Nanobody design against a GIY-YIG domain-containing protein

The target is a GIY-YIG domain-containing protein from Alphaproteobacteria: MDTKSSIGSDGKVQKTNIQTGRDLIKSQIPLLPQKPGVYRMLDEGGNVLYVGKAVNLKKRVVSYTKPERISQRILRMVSETRKLEIITTHTEVEALLLESNLIKQFKPRFNVLLRDDKSFAQYIFTRR

The starting binder is a nanobody, numbered sequentially along its chain: QVQLVESGGGLVRTGGSLRLSCAASGSSESLIRYKWYRQAPGLQREWIATIMPGGKLGYASSVEGRFTGSRENEETVYLYLNNLEPEDTAVYYCEVMDGPLFENYWGQGTQVTVSS

Predicted starting complex, target first:
């Protein structure tokens, strides 16, 4: 593993990853609207880690930067996050429906891992 | 890249009806959400309707009860404009969200003109 930190590195693998993800999210906050919508978090390879919804996108994303308010699984997700994207909606109901469809489409790893803690993300509308 | 073409606009008298179409091409299989907007001269663009996968619909209060959206398939949606009023005169735009790219695409618009 080439880290180029032979002069005494600090925050190598884990600290650097957590710091990088949190700093990325913090950098987006001034650009976020105070509107309902959906967001997704992607890792370095462009894989969708998580899809979420919010009544207020800015306030929701701020919560991910407050480590005392988030679980270890969410901290892991933040540590892997390298991109944040959002889509606004006109209503909270629209955000809910859009989130549901995106989760079904991408089956993001952290929506599956976090479903018992946060949302009904794996509800399947299969009949019969 | 997704390309959208709106059609079906035209000149119609007050109280009349039109059907607008929005056709998507060059798309991935995951066109998730369509929206209709309109823009009258000198005004800001106004959201009118949202058409979700599975046919769930939302409308702005200004058109609720008069306009009806529908989704024929992944690549085609309609907007039925009924009981048209002069205030409905505008260019009507379709927007689609491509799920995989997490991006919105716009069409060129179609003109609707409602005469007294």
């Amino acid at each position: 593993m080439d880290t180029k930190s032979s002069i005494g590195s600090d925050g190598k693998v884990q600290k650097t990853n957590i710091q990088t993800g949190r700093d990325l999210i913090k950098s987006q906050i001034p650009l976020l609207p105070q509107k309902p919508g959906v967001y997704r978090m992607l890792d370095e390879g462009g894989n969708v880690l998580y899809v979420g919804k919010a009544v207020n996108l800015k306030k929701r994303v701020v919560s991910y930067t407050k480590p005392e308010r988030i679980s270890q699984r969410i901290l892991r997700m933040v540590s892997e996050t390298r991109k944040l994207e959002i889509i606004t909606t006109h209503t909270e109901v629209e955000a809910l429906l859009l989130e549901s469809n995106l989760i079904k489409q991408f089956k993001p790893r952290f929506n599956v891992l976090l479903r018992d803690d946060k949302s009904f993300a794996q509800y399947i509308f299969t009949r019969r | 890249q997704v390309q959208l073409v709106e059609s079906g606009g035209g000149l119609v008298r007050t109280g009349g009806s039109l059907r607008l179409s929005c056709a998507a091409s060059g798309s991935s299989e995951s066109l998730i959400r369509y929206k209709w907007y309109r823009q009258a001269p000198g005004l800001q663009r106004e959201w009118i309707a949202t058409i979700m996968p599975g046919g769930k619909l939302g409308y702005a209060s200004s058109v609720e009860g008069r306009f009806t959206g529908s989704r024929e398939n992944e690549e085609t949606v309609y907007l039925y404009l009924n009981n048209l009023e002069p205030e409905d005169t505008a260019v009507y735009y379709c927007e689609v969200m491509d799920g995989p790219l997490f991006e919105n695409y716009w069409g060129q618009g179609t003109q609707v003109t409602v005469s007294s």

All structures and outcomes here come from computation, not from measurement.

1. In the starting binder, CDR1 residues R33 and K35 form salt bridges with target E94 and hydrogen-bond to its T88 backbone and H90, respectively. CDR2 residues T50 and P53 touch target E94 and N101. Is R33K+K35S+T50N+P53S a predicted upgrade? Prediction: No, a downgrade, so the starting design remains the parent. The variant has no reliable pose. Serine cannot keep a salt bridge and lysine offers fewer hydrogen bonds than arginine, so the grip around E94 may suffer.

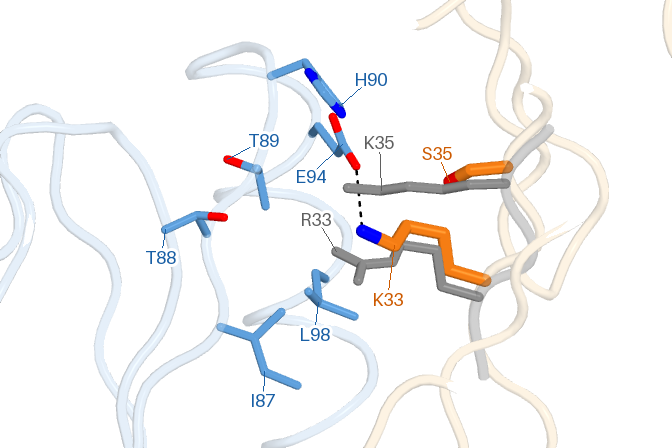
R33K+K35S near target T88, H90 and E94, with old side chains gray, new ones orange and target residues blue. In every panel, a dashed line is a polar contact in that particular model; only those that persist from model to model count as bonds in the text.

2. In CDR3, G99 grazes target R40, L102, Q105 and F106, while L101 only brushes R40. Up, down or flat: modelled binding after G99A+L101S? Prediction: Up, and this becomes the parent. A99 rests against target F106 and hydrogen-bonds through its backbone to R40; S101 stays peripheral. Alanine may steady the loop, while serine removes a little-used hydrophobic side chain.

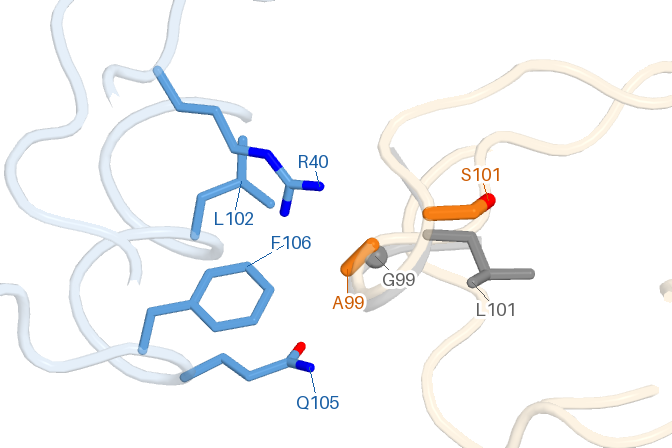
G99A+L101S with target R40, L102, Q105 and F106.

3. Binder S30, in CDR1, hydrogen-bonds to target Q105. F102, in CDR3, lies across target V38, Y39, R40, E85, I86, I87 and L102. Is S30D+F102I expected to increase affinity? Prediction: No, a large decrease is expected, and the parent stays. No dependable pose emerges. Branched isoleucine probably cannot cover this broad patch as a flat ring does, though the new aspartate may contribute.

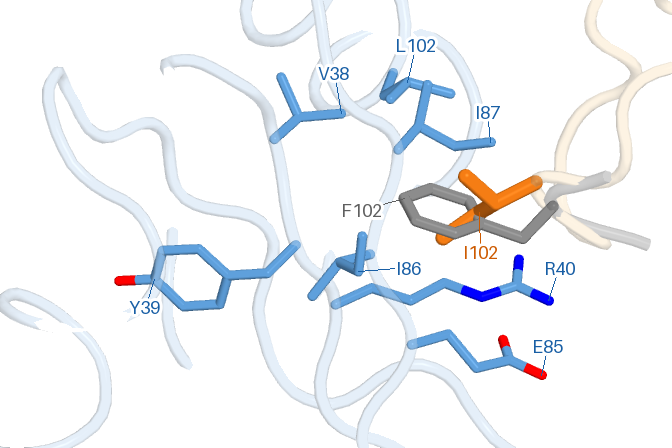
F102I overlaid on the parent's pose, with target R40, E85, I87 and L102.

4. Binder K35 engages target H90 and E94, while A99 meets R40 and F106. Is K35D+A99Y favourable for predicted binding? Prediction: No, strongly unfavourable, and both are dropped. The model cannot place the variant with confidence. Aspartate would set a negative charge beside target E94, and tyrosine may crowd the space that alanine occupies.

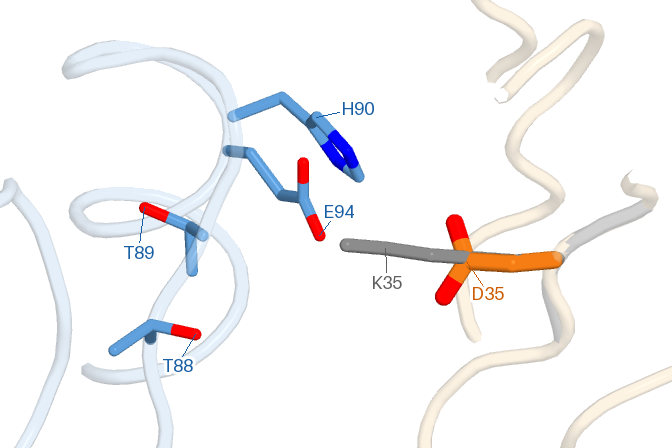
K35D overlaid on the parent's pose, with target H90 and E94.

5. Binder F102 covers the patch around target I87, which neighbouring E103 only skims. Does F102M+E103N reduce computed affinity? Prediction: Yes, it seems to decrease, so the parent stands. M102 retains target R40 and E85 to I87 but loses V38, Y39 and L102. N103 makes no lasting contact, and binder I32 also loses target L102. Flexible methionine appears to fill this site less fully than phenylalanine.

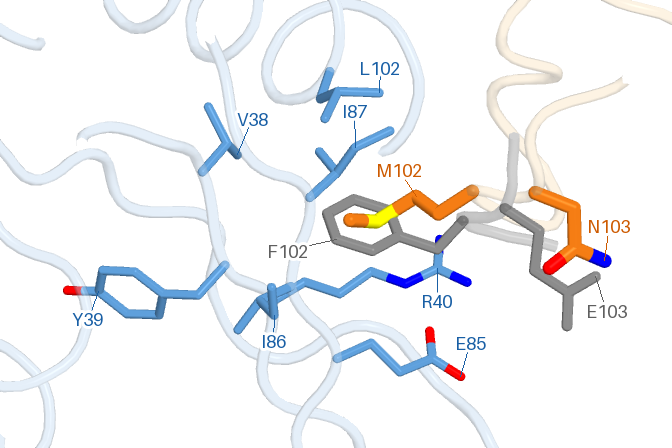
F102M+E103N with target V38, Y39, R40, E85, I86, I87 and L102.

6. Binder S30 hydrogen-bonds to target Q105, and M97, in CDR3, sits against I87 and L102. Is the S30N+M97L variant predicted to bind worse than the parent? Prediction: No, better, and it takes over as parent. N30 hydrogen-bonds to both N101 and Q105 on the target helix, and the new leucine contacts target I87 and L98. Asparagine's longer reach and leucine's compact hydrophobic shape could each help.

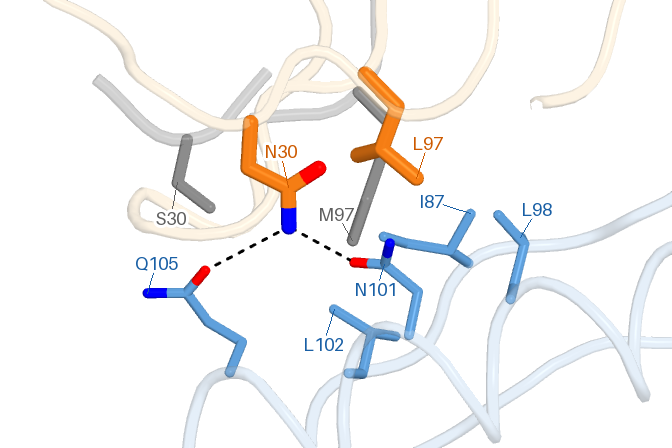
S30N+M97L with target I87, L98, N101, L102 and Q105.

7. Binder K56, in CDR2, leans on target L97, and P100, in CDR3, on Q105. Is K56Y+P100Y an upgrade in the model? Prediction: Yes, an upgrade, and both are carried forward. Y100 meets target F106 and makes a backbone hydrogen bond to R40, while binder T50 regains contact with E94. Aromatic packing against F106 may help. Y56 has no consistent contact here, so its part is unexplained.

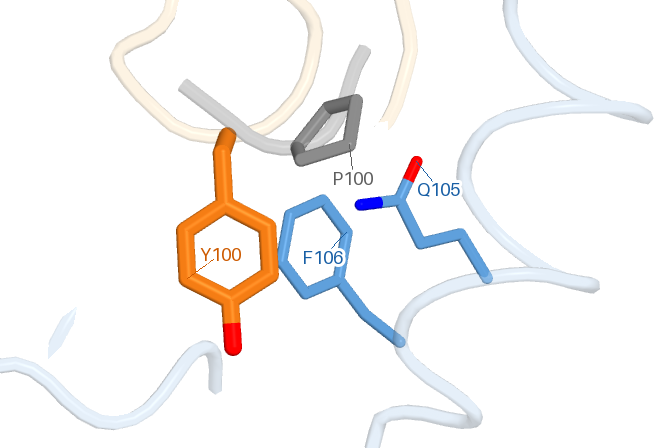
P100Y with target Q105 and F106.

8. Binder R33 holds target T88 and E94, and F102 covers the I87 patch. P53 and S101 lie at the fringes of target N101 and R40, respectively. Does predicted binding go up, down or stay flat after R33K+P53T+S101W+F102Q? Prediction: Down, steeply, and the parent is unchanged. No trustworthy pose is found. Polar glutamine probably suits the largely hydrophobic patch poorly, but simultaneous replacements prevent a firm attribution.

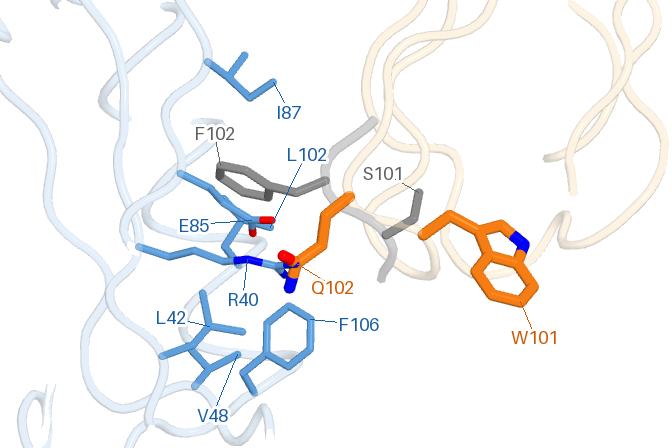
F102Q+S101W overlaid on the parent's pose, with target R40, E85, I87 and L102.

9. Binder I32, in CDR1, contacts target L98 and L102. In CDR2, P53 grazes target N101 and G54 has no stable contact; in CDR3, Y100 meets R40 and F106. Should I32V+P53S+G54N+Y100P raise expected affinity? Prediction: Yes, an increase is expected, giving a new parent. V32 touches target L98 and N101, N54 reaches L97, S53 remains marginal and P100 returns to Q105. Elsewhere, binder Y56 gains a hydrogen bond to target T91, N30 regains one to N101, and M52 meets E94, though A99 loses its bond to R40. CDR2 seems to settle more closely along the target helix.

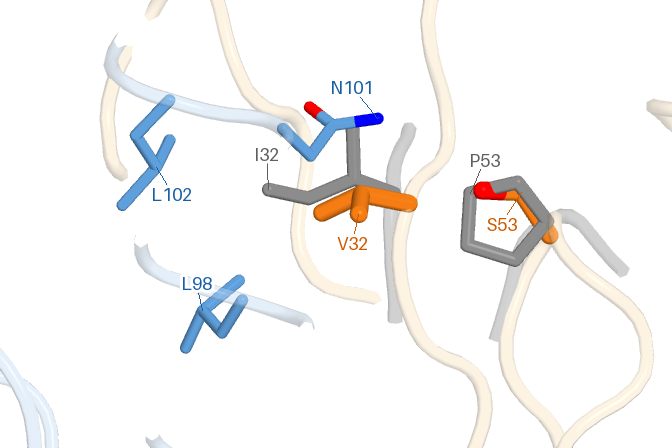
I32V+P53S with target L98, N101 and L102.

10. Neither S28 nor Y34, both in CDR1, makes lasting contact with the target. Is S28F+Y34V a favourable change in the model? Prediction: No, highly unfavourable, and it is discarded. The new residues also stay clear of the target. Binder N30 and Y56 lose hydrogen bonds to target N101 and T91, although the CDR3 backbone gains bonds to R40. The effect looks indirect, perhaps because Y34 supports the nanobody's own fold.

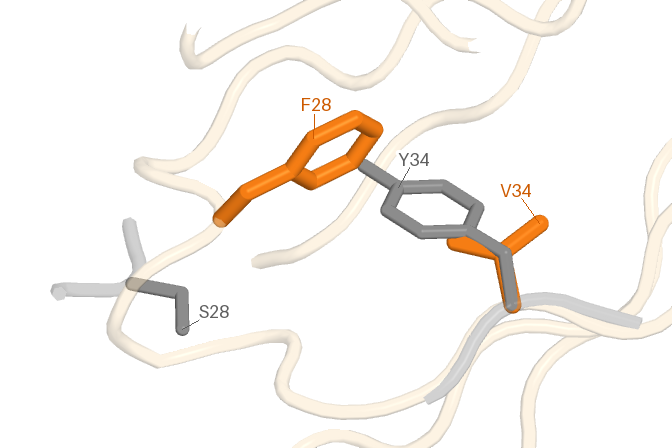
S28F+Y34V with the parent laid onto the variant's pose, and no target residue near enough to draw.

11. Binder V32 nestles against target L98 and N101, and S53 just reaches N101. Does V32Y+S53V lower predicted affinity? Prediction: Yes, it seems to fall sharply, so the parent is retained. Y32 leaves L98 for target N101, L102 and Q105, hydrogen-bonding to Q105, while V53 remains marginal. Binder N30 loses its bond to N101, and A99 and P100 trade Q105 for backbone bonds to R40. The bulky ring may displace its neighbours from the helix.

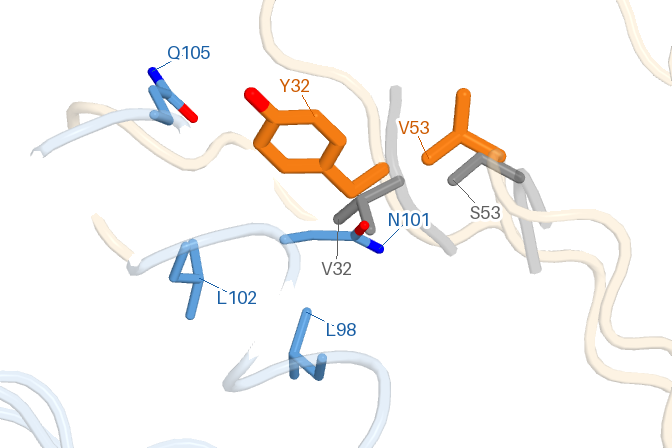
V32Y+S53V with target L98, N101, L102 and Q105.

12. Binder T50 touches target E94, N54 touches L97, and S101 skims R40. Y56 hydrogen-bonds to target T91 and lies against V93 and L97. Is T50S+N54T+Y56E+S101G worse than the parent in modelled binding? Prediction: Yes, far worse, and nothing is kept. Its pose is too uncertain to read. Glutamate would put negative charge against a hydrophobic surface near target E94, one plausible cause.

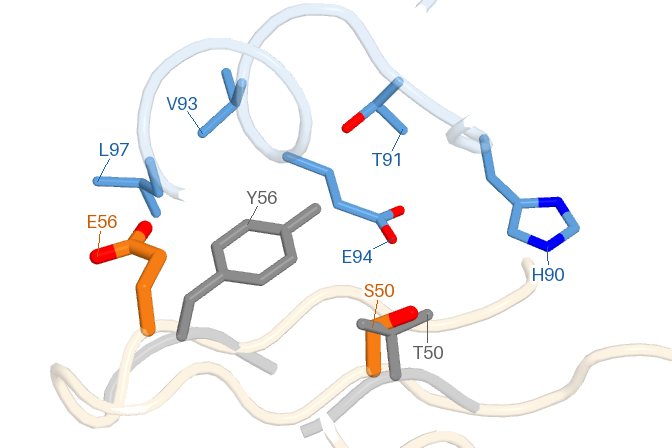
Y56E+T50S with target T91, V93, E94 and L97.

13. Binder T50 abuts target E94, and F102 spans R40, E85, I87 and L102. Is T50S+F102L a computed upgrade? Prediction: No, a large downgrade, leaving the parent in place. S50 hydrogen-bonds to E94 and binder S53 to N101, but K35 loses its salt bridge and its packing against target H90. The leucine no longer reaches E85. The new hydrogen bonds apparently cannot offset the lost charge pair and ring.

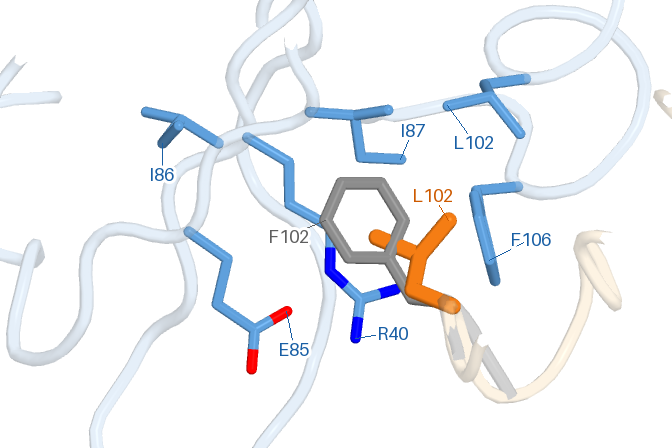
F102L with target R40, E85, I87 and L102.

14. Binder R33 bonds to the target's T88 backbone and pairs with E94, while binder L97 contacts target I87 and L98. Up, down or flat for expected binding after R33Q+L97H? Prediction: Down, so the parent continues. Q33 merely brushes target T89, E94 and L98, and H97 keeps only I87. Binder K35 loses its H90 hydrogen bond and E94 salt bridge, though Y37 and T50 form hydrogen bonds to those residues. Leaving E94 without either salt bridge probably costs more than these return.

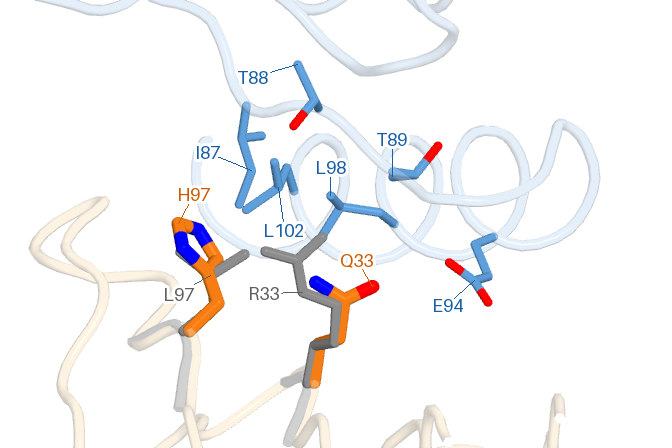
R33Q+L97H with target I87, T88, E94 and L98.

15. Binder R33 ties together target T88 and E94, while S53 sits at the edge of N101. Is R33F+S53R expected to strengthen binding? Prediction: No, a large weakening is expected, and both are rejected. F33 only grazes target I87, and R53 hardly reaches N101. Binder K35 loses its bond to H90, and M52 slips off E94 and L98. Phenylalanine cannot supply arginine's polar bonds, and the new arginine seems poorly placed to compensate.

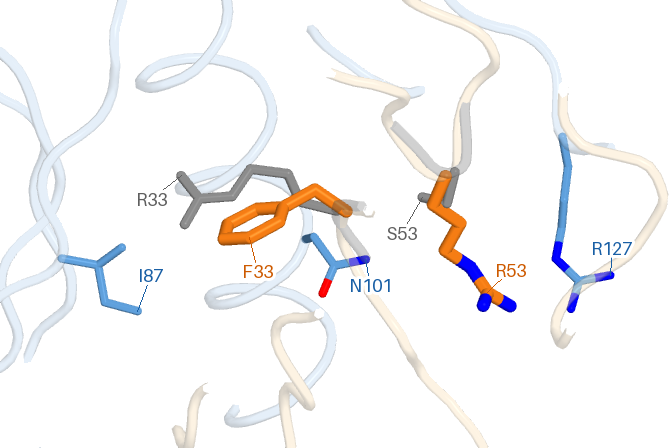
R33F+S53R with target I87, N101 and R127, the parent laid onto the variant's pose.

16. Binder M52, in CDR2, contacts target E94, L97 and L98, and Y56 meets T91, V93 and L97. S101 skirts target R40, and F102 covers the I87 patch. Is M52I+Y56E+S101V+F102R favourable for computed binding? Prediction: No, very unfavourable, and the parent holds. The variant lacks a credible pose. Charges replace aromatic rings at two largely hydrophobic sites, and the arginine may also repel target R40.

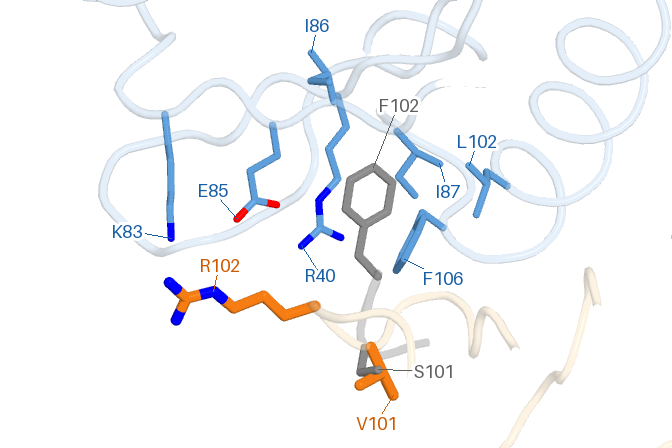
F102R+S101V overlaid on the parent's pose, with target R40, E85, I87 and L102.

17. Binder Y56 engages target T91, V93 and L97, while the binder's own L97 rests on target I87 and L98. Does Y56L+L97G reduce modelled affinity? Prediction: Yes, it seems to drop greatly, and neither is adopted. No pose can be assigned reliably. Leucine lacks tyrosine's hydroxyl for bonding to T91, and glycine probably leaves a gap and loosens CDR3.

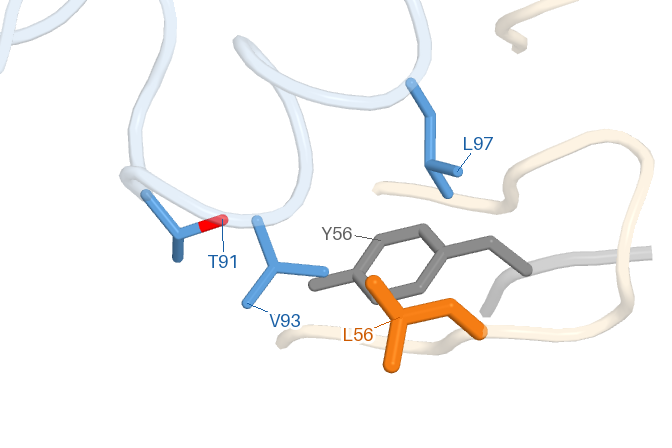
Y56L with target T91, V93 and L97.

18. Binder N30 hydrogen-bonds to target N101 and Q105, and R33 bonds to T88 and E94. Is N30L+R33Y predicted to bind worse than the parent? Prediction: Yes, much worse, so the parent stays. L30 merely leans on Q105, and Y33 lies against target I87 and L98. Binder K35 and Y56 lose hydrogen bonds to H90 and T91, while Y37 and A99 gain them to H90 and R40. Hydrophobic contact seems a poor exchange for the original polar bonds.

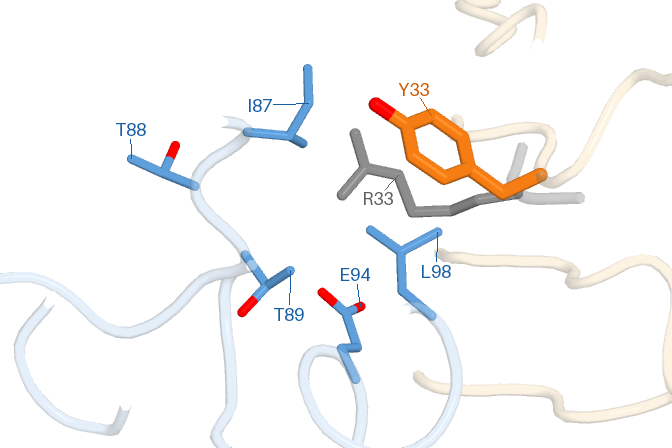
R33Y with target I87, T88, E94 and L98.

The best design comes from step 9 and carries S30N+I32V+P53S+G54N+K56Y+M97L+G99A+L101S. It has a confidently modelled interface and is predicted to bind far better than the start.

Its sequence is: QVQLVESGGGLVRTGGSLRLSCAASGSSENLVRYKWYRQAPGLQREWIATIMSNGYLGYASSVEGRFTGSRENEETVYLYLNNLEPEDTAVYYCEVLDAPSFENYWGQGTQVTVSS

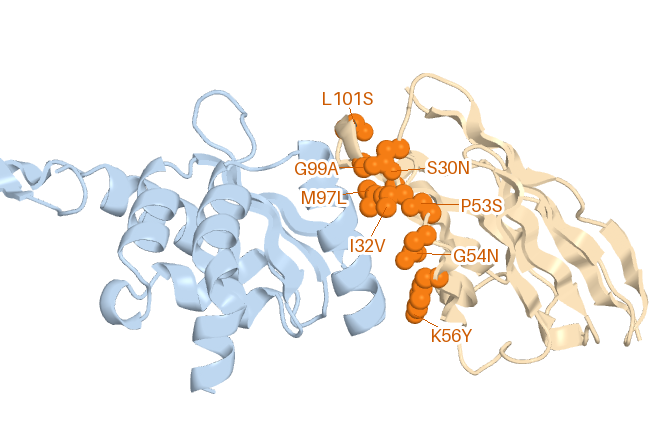
The final complex, with the target pale blue, the binder pale orange and side chains that differ from the start as orange spheres.

What does this target want? Every step combines replacements, so preferences at single positions are inferences. The predictions favour a positively charged centre: binder R33 and K35 paired with target E94 and hydrogen-bonded to T88 and H90, with W47 and T50 packed alongside. They also favour phenylalanine at binder 102, across target R40, E85, I87 and L102. Every variant replacing R33, K35 or F102 fares worse, even with similar side chains.

Around that centre, the predictions favour compact hydrophobic residues at binder 32 and 97 against target L98, and M52, N54 and Y56 around target L97, with the tyrosine also bonding to T91. Target N101 and Q105 appear to suit asparagine at binder 30, with alanine at 99 and proline at 100 resting against Q105.

The results argue against acidic residues at binder 35 or 56, large rings at 32 or 99, and glycine at 97. They also suggest caution with noncontacting CDR1 residues such as S28 and Y34, and with any new hydrogen bond that comes at the cost of the salt bridges to target E94.